Interviewer: The target is the CMP/dCMP-type deaminase domain of cytidine deaminase from Actinobacillus succinogenes.

Target sequence: THADPLVQAAADAAEQAYAPYSRALSGVALQVGTQSITGRYAENAAFNPSFLPLQCALNYRRLSGLSDVPVSRIVMAESQGGLSHRSITEQLAHSYLGLEIEYFAL

Starting minibinder: SNYSAEEYAEAIREIVDEAVRRYGYDRDRLREALRERLKELAGGLDDEDAEMYAMLLVIAINLARDEGDDALLNMVINNVAWMLKNQ

Predicted complex (target, then binder):
Amino acid sequence: THADPLVQAAADAAEQAYAPYSRALSGVALQVGTQSITGRYAENAAFNPSFLPLQCALNYRRLSGLSDVPVSRIVMAESQGGLSHRSITEQLAHSYLGLEIEYFAL
Amino acid sequence: SNYSAEEYAEAIREIVDEAVRRYGYDRDRLREALRERLKELAGGLDDEDAEMYAMLLVIAINLARDEGDDALLNMVINNVAWMLKNQ
């Protein structure tokens, strides 16, 4: 467990990731105003596209009507040993939101 | 849209290949070209989505070059294809 609730949320999202082929578990938690939003990695299996965790979280933020509420923190949690999603997540966070991520190895 | 996700993925792969052939790995030029081509490919694609998808593709293109492995790029292409199909 983690004392920081947002770190715990990112870790929980990573543990819920769907990665049957790569075993690359990752998750993201966003602070959006007073709320938190998570996204988990969901891997492509023939009929399901792969989704990066930050992409999922940003989509949920938009669908929740929170696009105008700033994101103030991004926490990423990720299992070790598989294909890492860290670099693309860092670059997307920087380019799209102007934010650095807080990264936690699981 | 009338395209399947696989048809979108093939179209995006061609767009990526053409953009890299034309502009190399210049991130700004790739992003601008990809954004325009995605909007042409998927009518009604809003500007914010086009920009996000173009940014994802540019990042993945450069990572594929840097790592010598296109697994992440292929994943992103399929992801964008699905998003275009289901917008």

Designer: All structures and outcomes here come from computational predictions of the interface, not from measurements.

Interviewer: What does M52->L + L72->M + M75->L + N79->M do to the binder? M52 touches target L58 and Y96, L72 touches target L83, and M75 touches target S50 and L52. N79 hydrogen-bonds to target Q55 and the S50 backbone.

Designer: The modelled interface improves greatly, making this the working design. Binder L52 meets target L92 and Y96, M72 adds target L52 and I88, and L75 keeps the same partners. M79 trades hydrogen bonds for packing against target F51, L52 and Q55. Better coverage of a greasy surface probably helps, though the replacements share the credit.

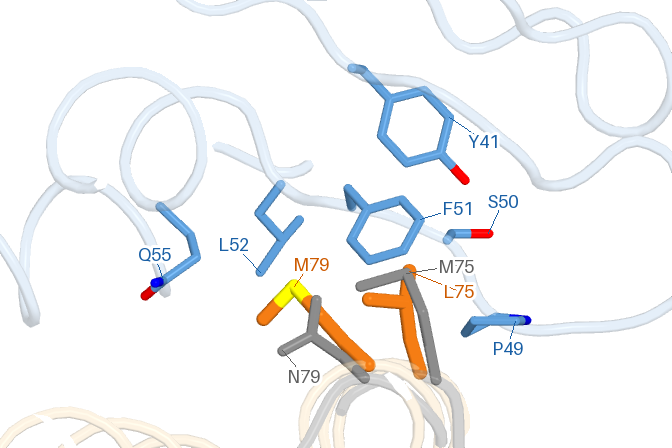
N79->M and M75->L near target S50, F51, L52 and Q55, with old side chains gray, new ones orange and target residues blue. In every panel, a dashed line is a polar contact in that particular model; the description keeps to bonds found in a majority of the models.

Interviewer: And W82->L, in helix 4? The tryptophan rests on P49 and F51 in a target loop.

Designer: That is predicted to be neutral, so W82 stays. Leucine reaches both residues, suggesting that a large ring is optional, although binder M72 loses target L52.

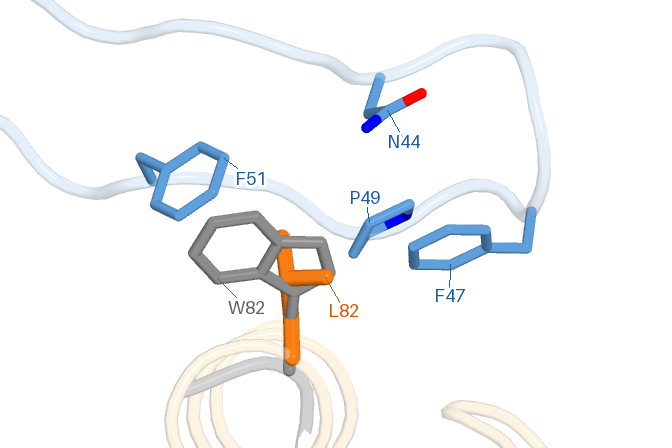
W82->L beside target P49 and F51.

Interviewer: In helix 3, M55 lies against target S95 and Y96. What about M55->L?

Designer: It is predicted to bind better and joins the working design. The partners are unchanged; perhaps the less flexible leucine gives up less freedom when it settles against this target helix.

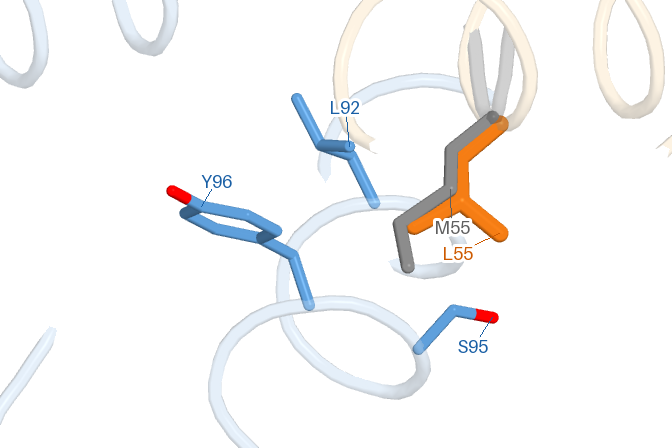
M55->L near target L92, S95 and Y96.

Interviewer: How does R27->K + L55->H fare? R27 hydrogen-bonds to target Q91, and L55 touches target S95 and Y96.

Designer: It scores far below the working design. K27 has no lasting contact, and binder M83 loses target Q55. H55 keeps its partners and adds a hydrogen bond to S95. That bond may not repay burying a polar ring, but either replacement could be responsible.

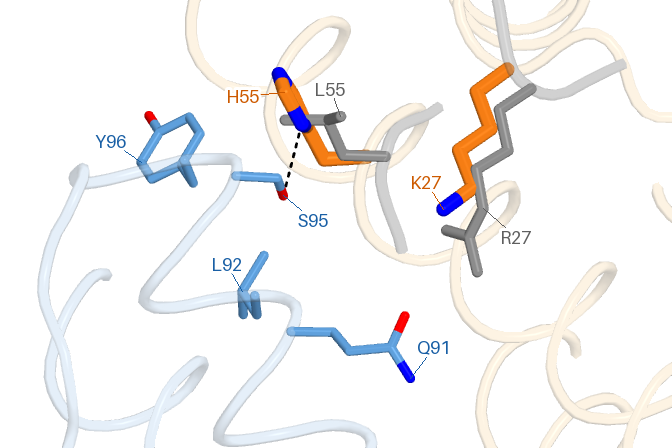
L55->H and R27->K near target Q91, S95 and Y96.

Interviewer: Take E6->Q + R27->L + L55->N + A71->L. Besides the contacts of R27 and L55, this involves E6, which grazes target F47, and A71, which grazes target L83.

Designer: The variant is predicted to be strongly deleterious. It has no reliable placement on the target, so there are no new contacts to read. Polar asparagine at 55 is one possible cause among several.

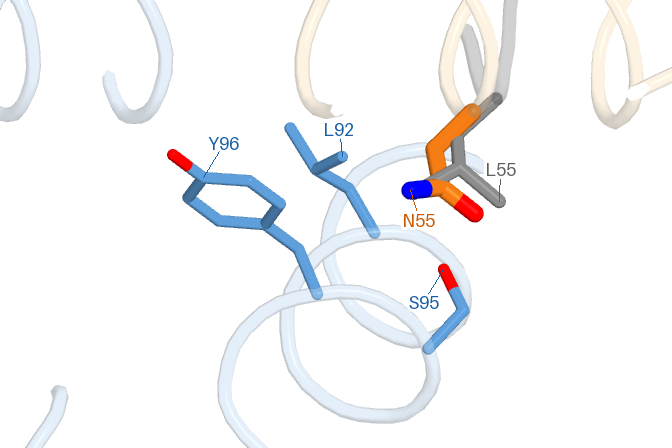
L55->N near target L92, S95 and Y96.

Interviewer: What about R27->F alone, at the arginine bonded to target Q91?

Designer: The modelled interface holds about level, and R27 stays. Phenylalanine only brushes target S95, so the bond to Q91 appears dispensable. That shifts suspicion for the earlier losses toward their other replacements.

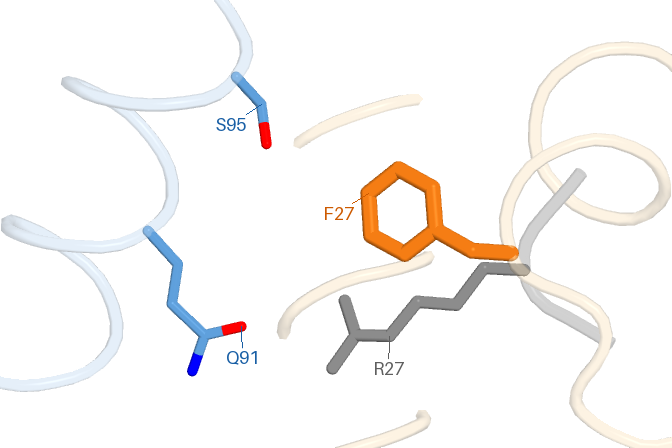
R27->F near target Q91 and S95.

Interviewer: Consider D46->P + L55->M + L56->I + L75->K. D46, in a binder loop, forms a salt bridge with target R62. L55 touches target S95 and Y96, L56 target L92, and L75 target S50 and L52.

Designer: Predicted binding is much worse. The bridge disappears, while M55 and I56 keep their partners. K75 hydrogen-bonds to target Y41 and retains S50, but both it and binder M79 lose target L52. Uncovering that leucine may cost more than the new contacts supply, and methionine at 55 is already the less favored choice.

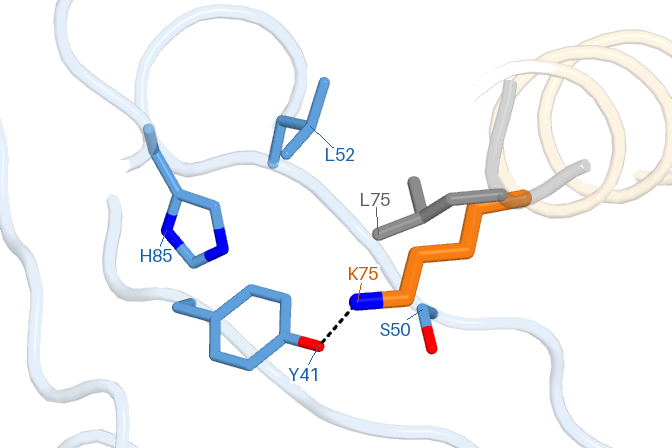
L75->K near target Y41, S50 and L52.

Interviewer: Binder D49 also forms a salt bridge with target R62. What does D49->S do?

Designer: It is predicted to be neutral, and D49 remains. Serine hydrogen-bonds to the same arginine, so an uncharged polar partner seems sufficient here.

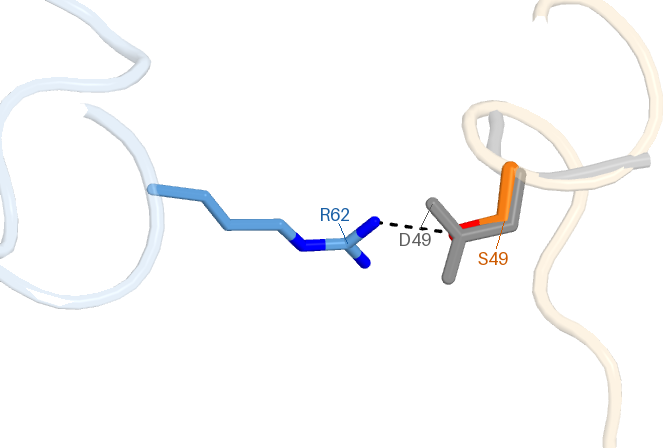
D49->S beside target R62.

Interviewer: And D46->N + L55->F, at the residues facing target R62 and target S95 and Y96, respectively?

Designer: The modelled interface deteriorates sharply. N46 makes no lasting contact, while F55 still touches S95 and Y96. Binder M83 exchanges target Q55 for F51, hinting at a shifted fit. The missing charge or the bulkier ring could explain the loss.

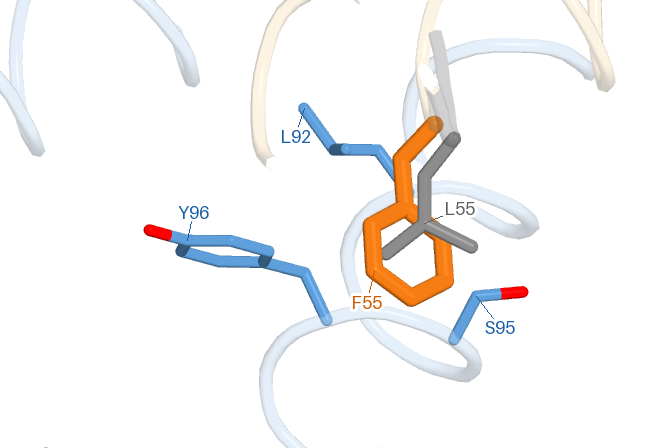
L55->F near target L92, S95 and Y96.

Interviewer: What happens with E6->Q + L55->Q + I59->V + V76->L? E6 grazes target F47, and L55 touches target S95 and Y96. I59 sits against target I88, Q91 and L92, while V76 brushes target L52 and I88.

Designer: This scores far below the working design, with no dependable binding arrangement predicted. A polar 55 and a shorter 59 might both weaken hydrophobic packing, but their effects cannot be separated from the rest.

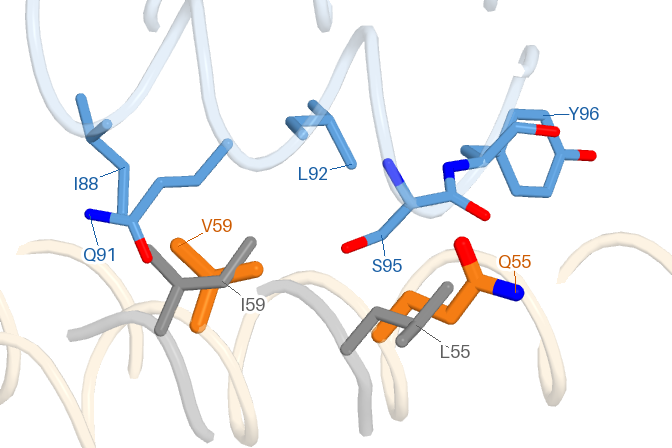
I59->V and L55->Q near target I88, L92, S95 and Y96.

Interviewer: How about V76->I alone, where valine just reaches target L52 and I88?

Designer: It is predicted to bind much worse. I76 packs against target I88, and binder L55 gains target L92. However, binder M72 and M79 lose target L52, and M83 loses target Q55. The extra carbon may wedge helix 4 away from the target.

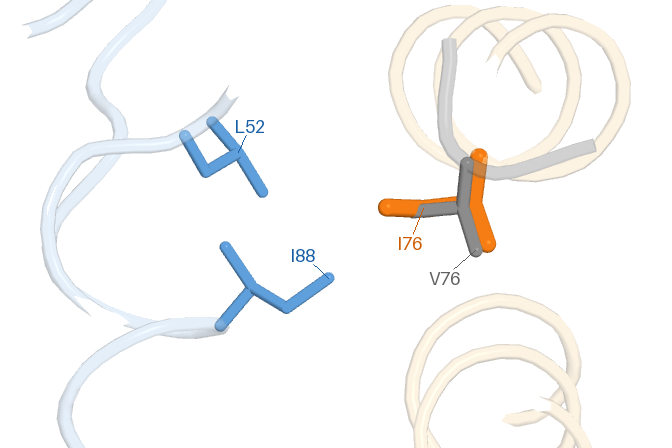
V76->I near target L52 and I88.

Interviewer: Binder L57, in helix 3, has no consistent target contact. What does L57->I do?

Designer: It is predicted to be beneficial and enters the working design. I57 also stays clear of the target, but binder L52 gains target L58. A small adjustment of the helix is possible, though the contacts do not establish the cause.

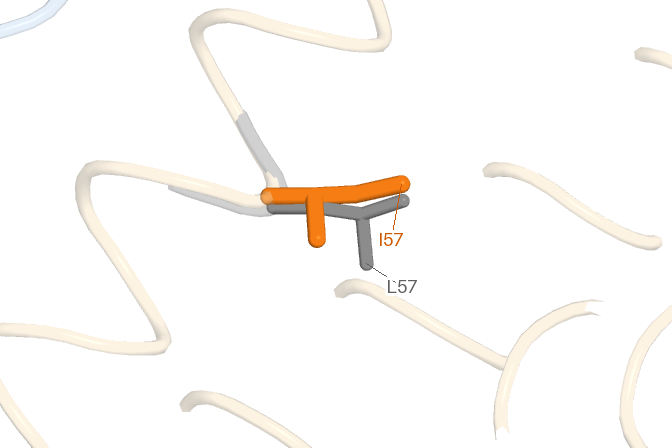
L57->I, with no target residue near enough to draw.

Interviewer: Take L56->W + A60->F + A71->L + M72->L. L56 now touches target I88 and L92, and M72 touches target L52, L83 and I88. A60 and A71 skim target I88 and L83, respectively.

Designer: The variant falls far below the working design and yields no trustworthy complex. Enlarging several nearby side chains together may overcrowd the area around target I88 and L83.

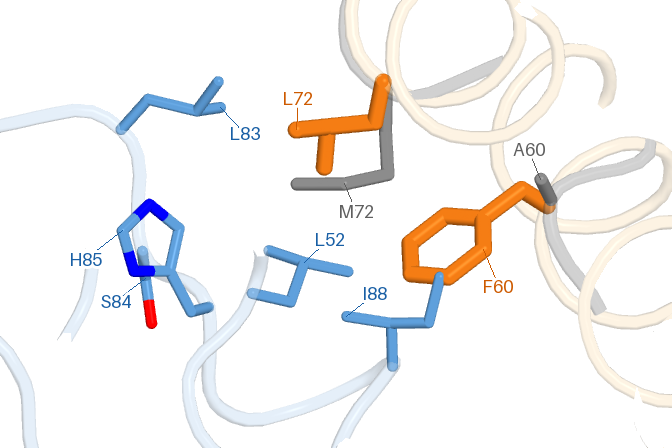
M72->L and A60->F near target L52, L83 and I88, overlaid on the working design's pose.

Interviewer: And L56->W + A71->T, starting again from leucine on target I88 and L92, and alanine skimming target L83?

Designer: The modelled interface improves, and both are carried forward. W56 spans target L52, L54, Q55, I88 and L92, and hydrogen-bonds to Q55. T71 packs against target L83. The broad ring plausibly fills space that leucine leaves open, although threonine may also contribute. Tryptophan itself evidently can fit here.

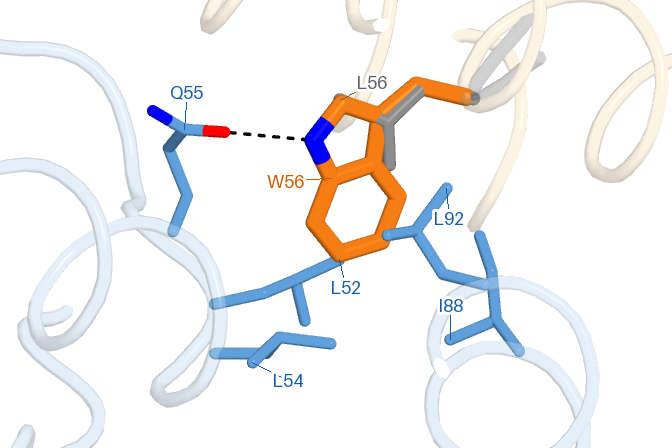
L56->W among target L52, L54, Q55, I88 and L92.

Interviewer: What about R27->D + W56->L? R27 bonds to target Q91, and W56 makes those broad contacts.

Designer: That is predicted to bind worse. D27 has no lasting partner, and L56 reaches only target I88 and L92. Since position 27 tolerates phenylalanine, losing tryptophan is the likelier cause, though the new negative charge could matter.

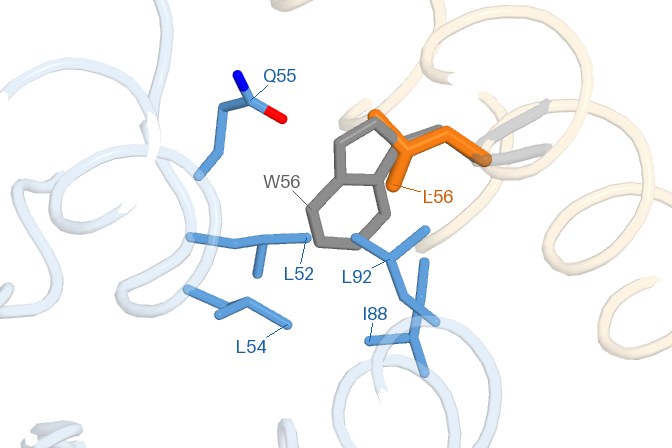
W56->L among target L52, L54, Q55, I88 and L92.

Interviewer: Binder M79 lies against target F51, L52 and Q55. How does M79->L compare?

Designer: It is predicted to be strongly deleterious. L79 keeps F51 and Q55 but misses target L52. Binder W56 loses target L54 and its bond to Q55, and binder L52 loses target L58. Hydrophobicity alone seems insufficient; methionine's long, unbranched shape probably matters.

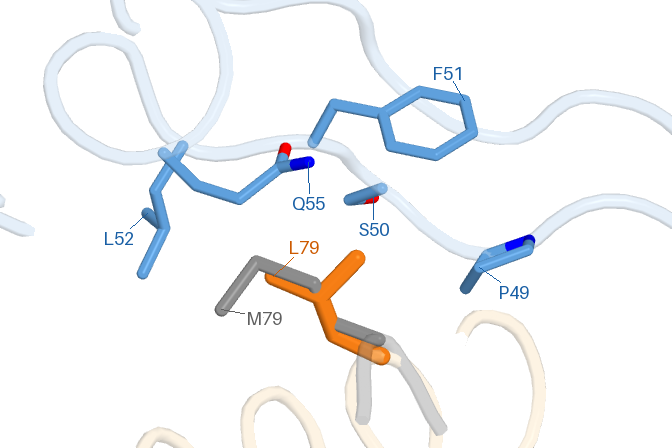
M79->L near target F51, L52 and Q55.

Interviewer: Consider L55->I + W56->T + M72->N + W82->V. L55 touches target S95 and Y96, W56 spans the patch from target L52 to L92, M72 touches target L52, L83 and I88, and W82 covers target P49 and F51.

Designer: The modelled interface deteriorates greatly. V82 keeps its partners, but I55, T56 and N72 only graze the target. Binder E48 also loses target Y96, and binder L52 loses target L92. The side chains at 55, 56 and 72 likely no longer fill the interface.

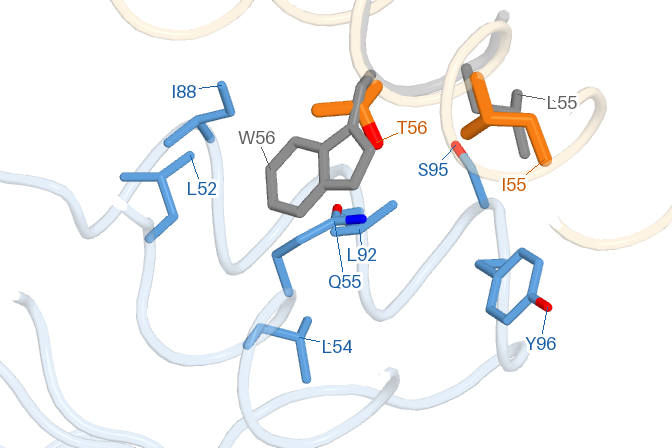
W56->T and L55->I near target Q55, I88, L92 and Y96.

Interviewer: What does M79->N do, putting the starting residue in place of the methionine on target F51, L52 and Q55?

Designer: It scores far below the working design. N79 hydrogen-bonds to target Q55 and the S50 backbone and touches F51, but misses target L52. Binder L52 loses target L58 and L92, and E48 loses Y96. Like leucine, asparagine is shorter and branched, so methionine's reach seems more valuable than these bonds.

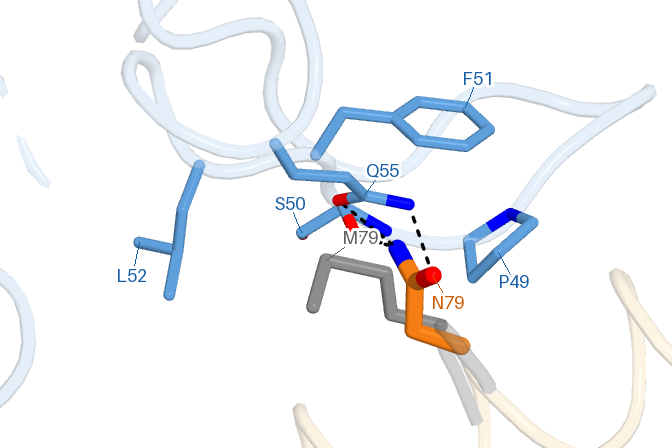
M79->N near target S50, F51, L52 and Q55.

Interviewer: Which design is best overall?

Designer: The one carrying M52->L + M55->L + L56->W + L57->I + A71->T + L72->M + M75->L + N79->M. It is predicted to bind far better than the start, with a confidently modelled interface.

Final sequence: SNYSAEEYAEAIREIVDEAVRRYGYDRDRLREALRERLKELAGGLDDEDAELYALWIVIAINLARDEGDDTMLNLVINMVAWMLKNQ

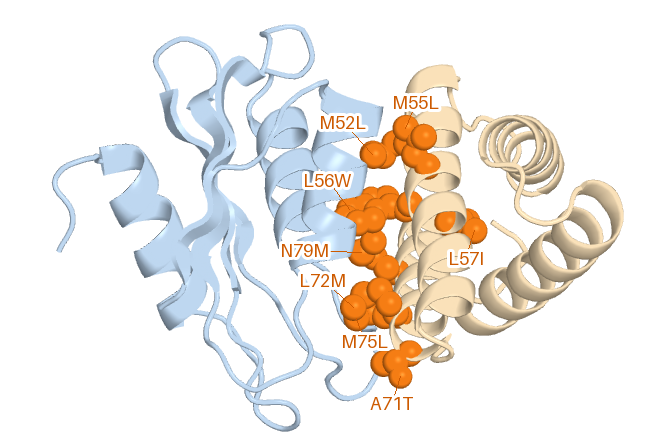
The whole final complex, with the target pale blue, the binder pale orange and side chains that differ from the start as orange spheres.

Interviewer: What does this target want from a binder?

Designer: The predictions favor closely fitted hydrophobic packing from helices 3 and 4. The clearest preferences are methionine at binder 79, against target F51, L52 and Q55, and leucine at 55, against target S95 and Y96. Isoleucine at 57 appears to help indirectly.

With support only from combined replacements, they favor tryptophan at 56 and hydrophobic residues at binder 52, 59, 72 and 75, covering target L52, L83, I88, L92 and Y96, plus threonine at 71. Positions 27, 49 and 82 each tolerate a quite different side chain.

They disfavor shorter, branched residues at 79 and enlarging V76 to isoleucine. More tentatively, they argue against polar residues at 55, lysine at 75, removing the charge at 46, and crowding in several large side chains at once.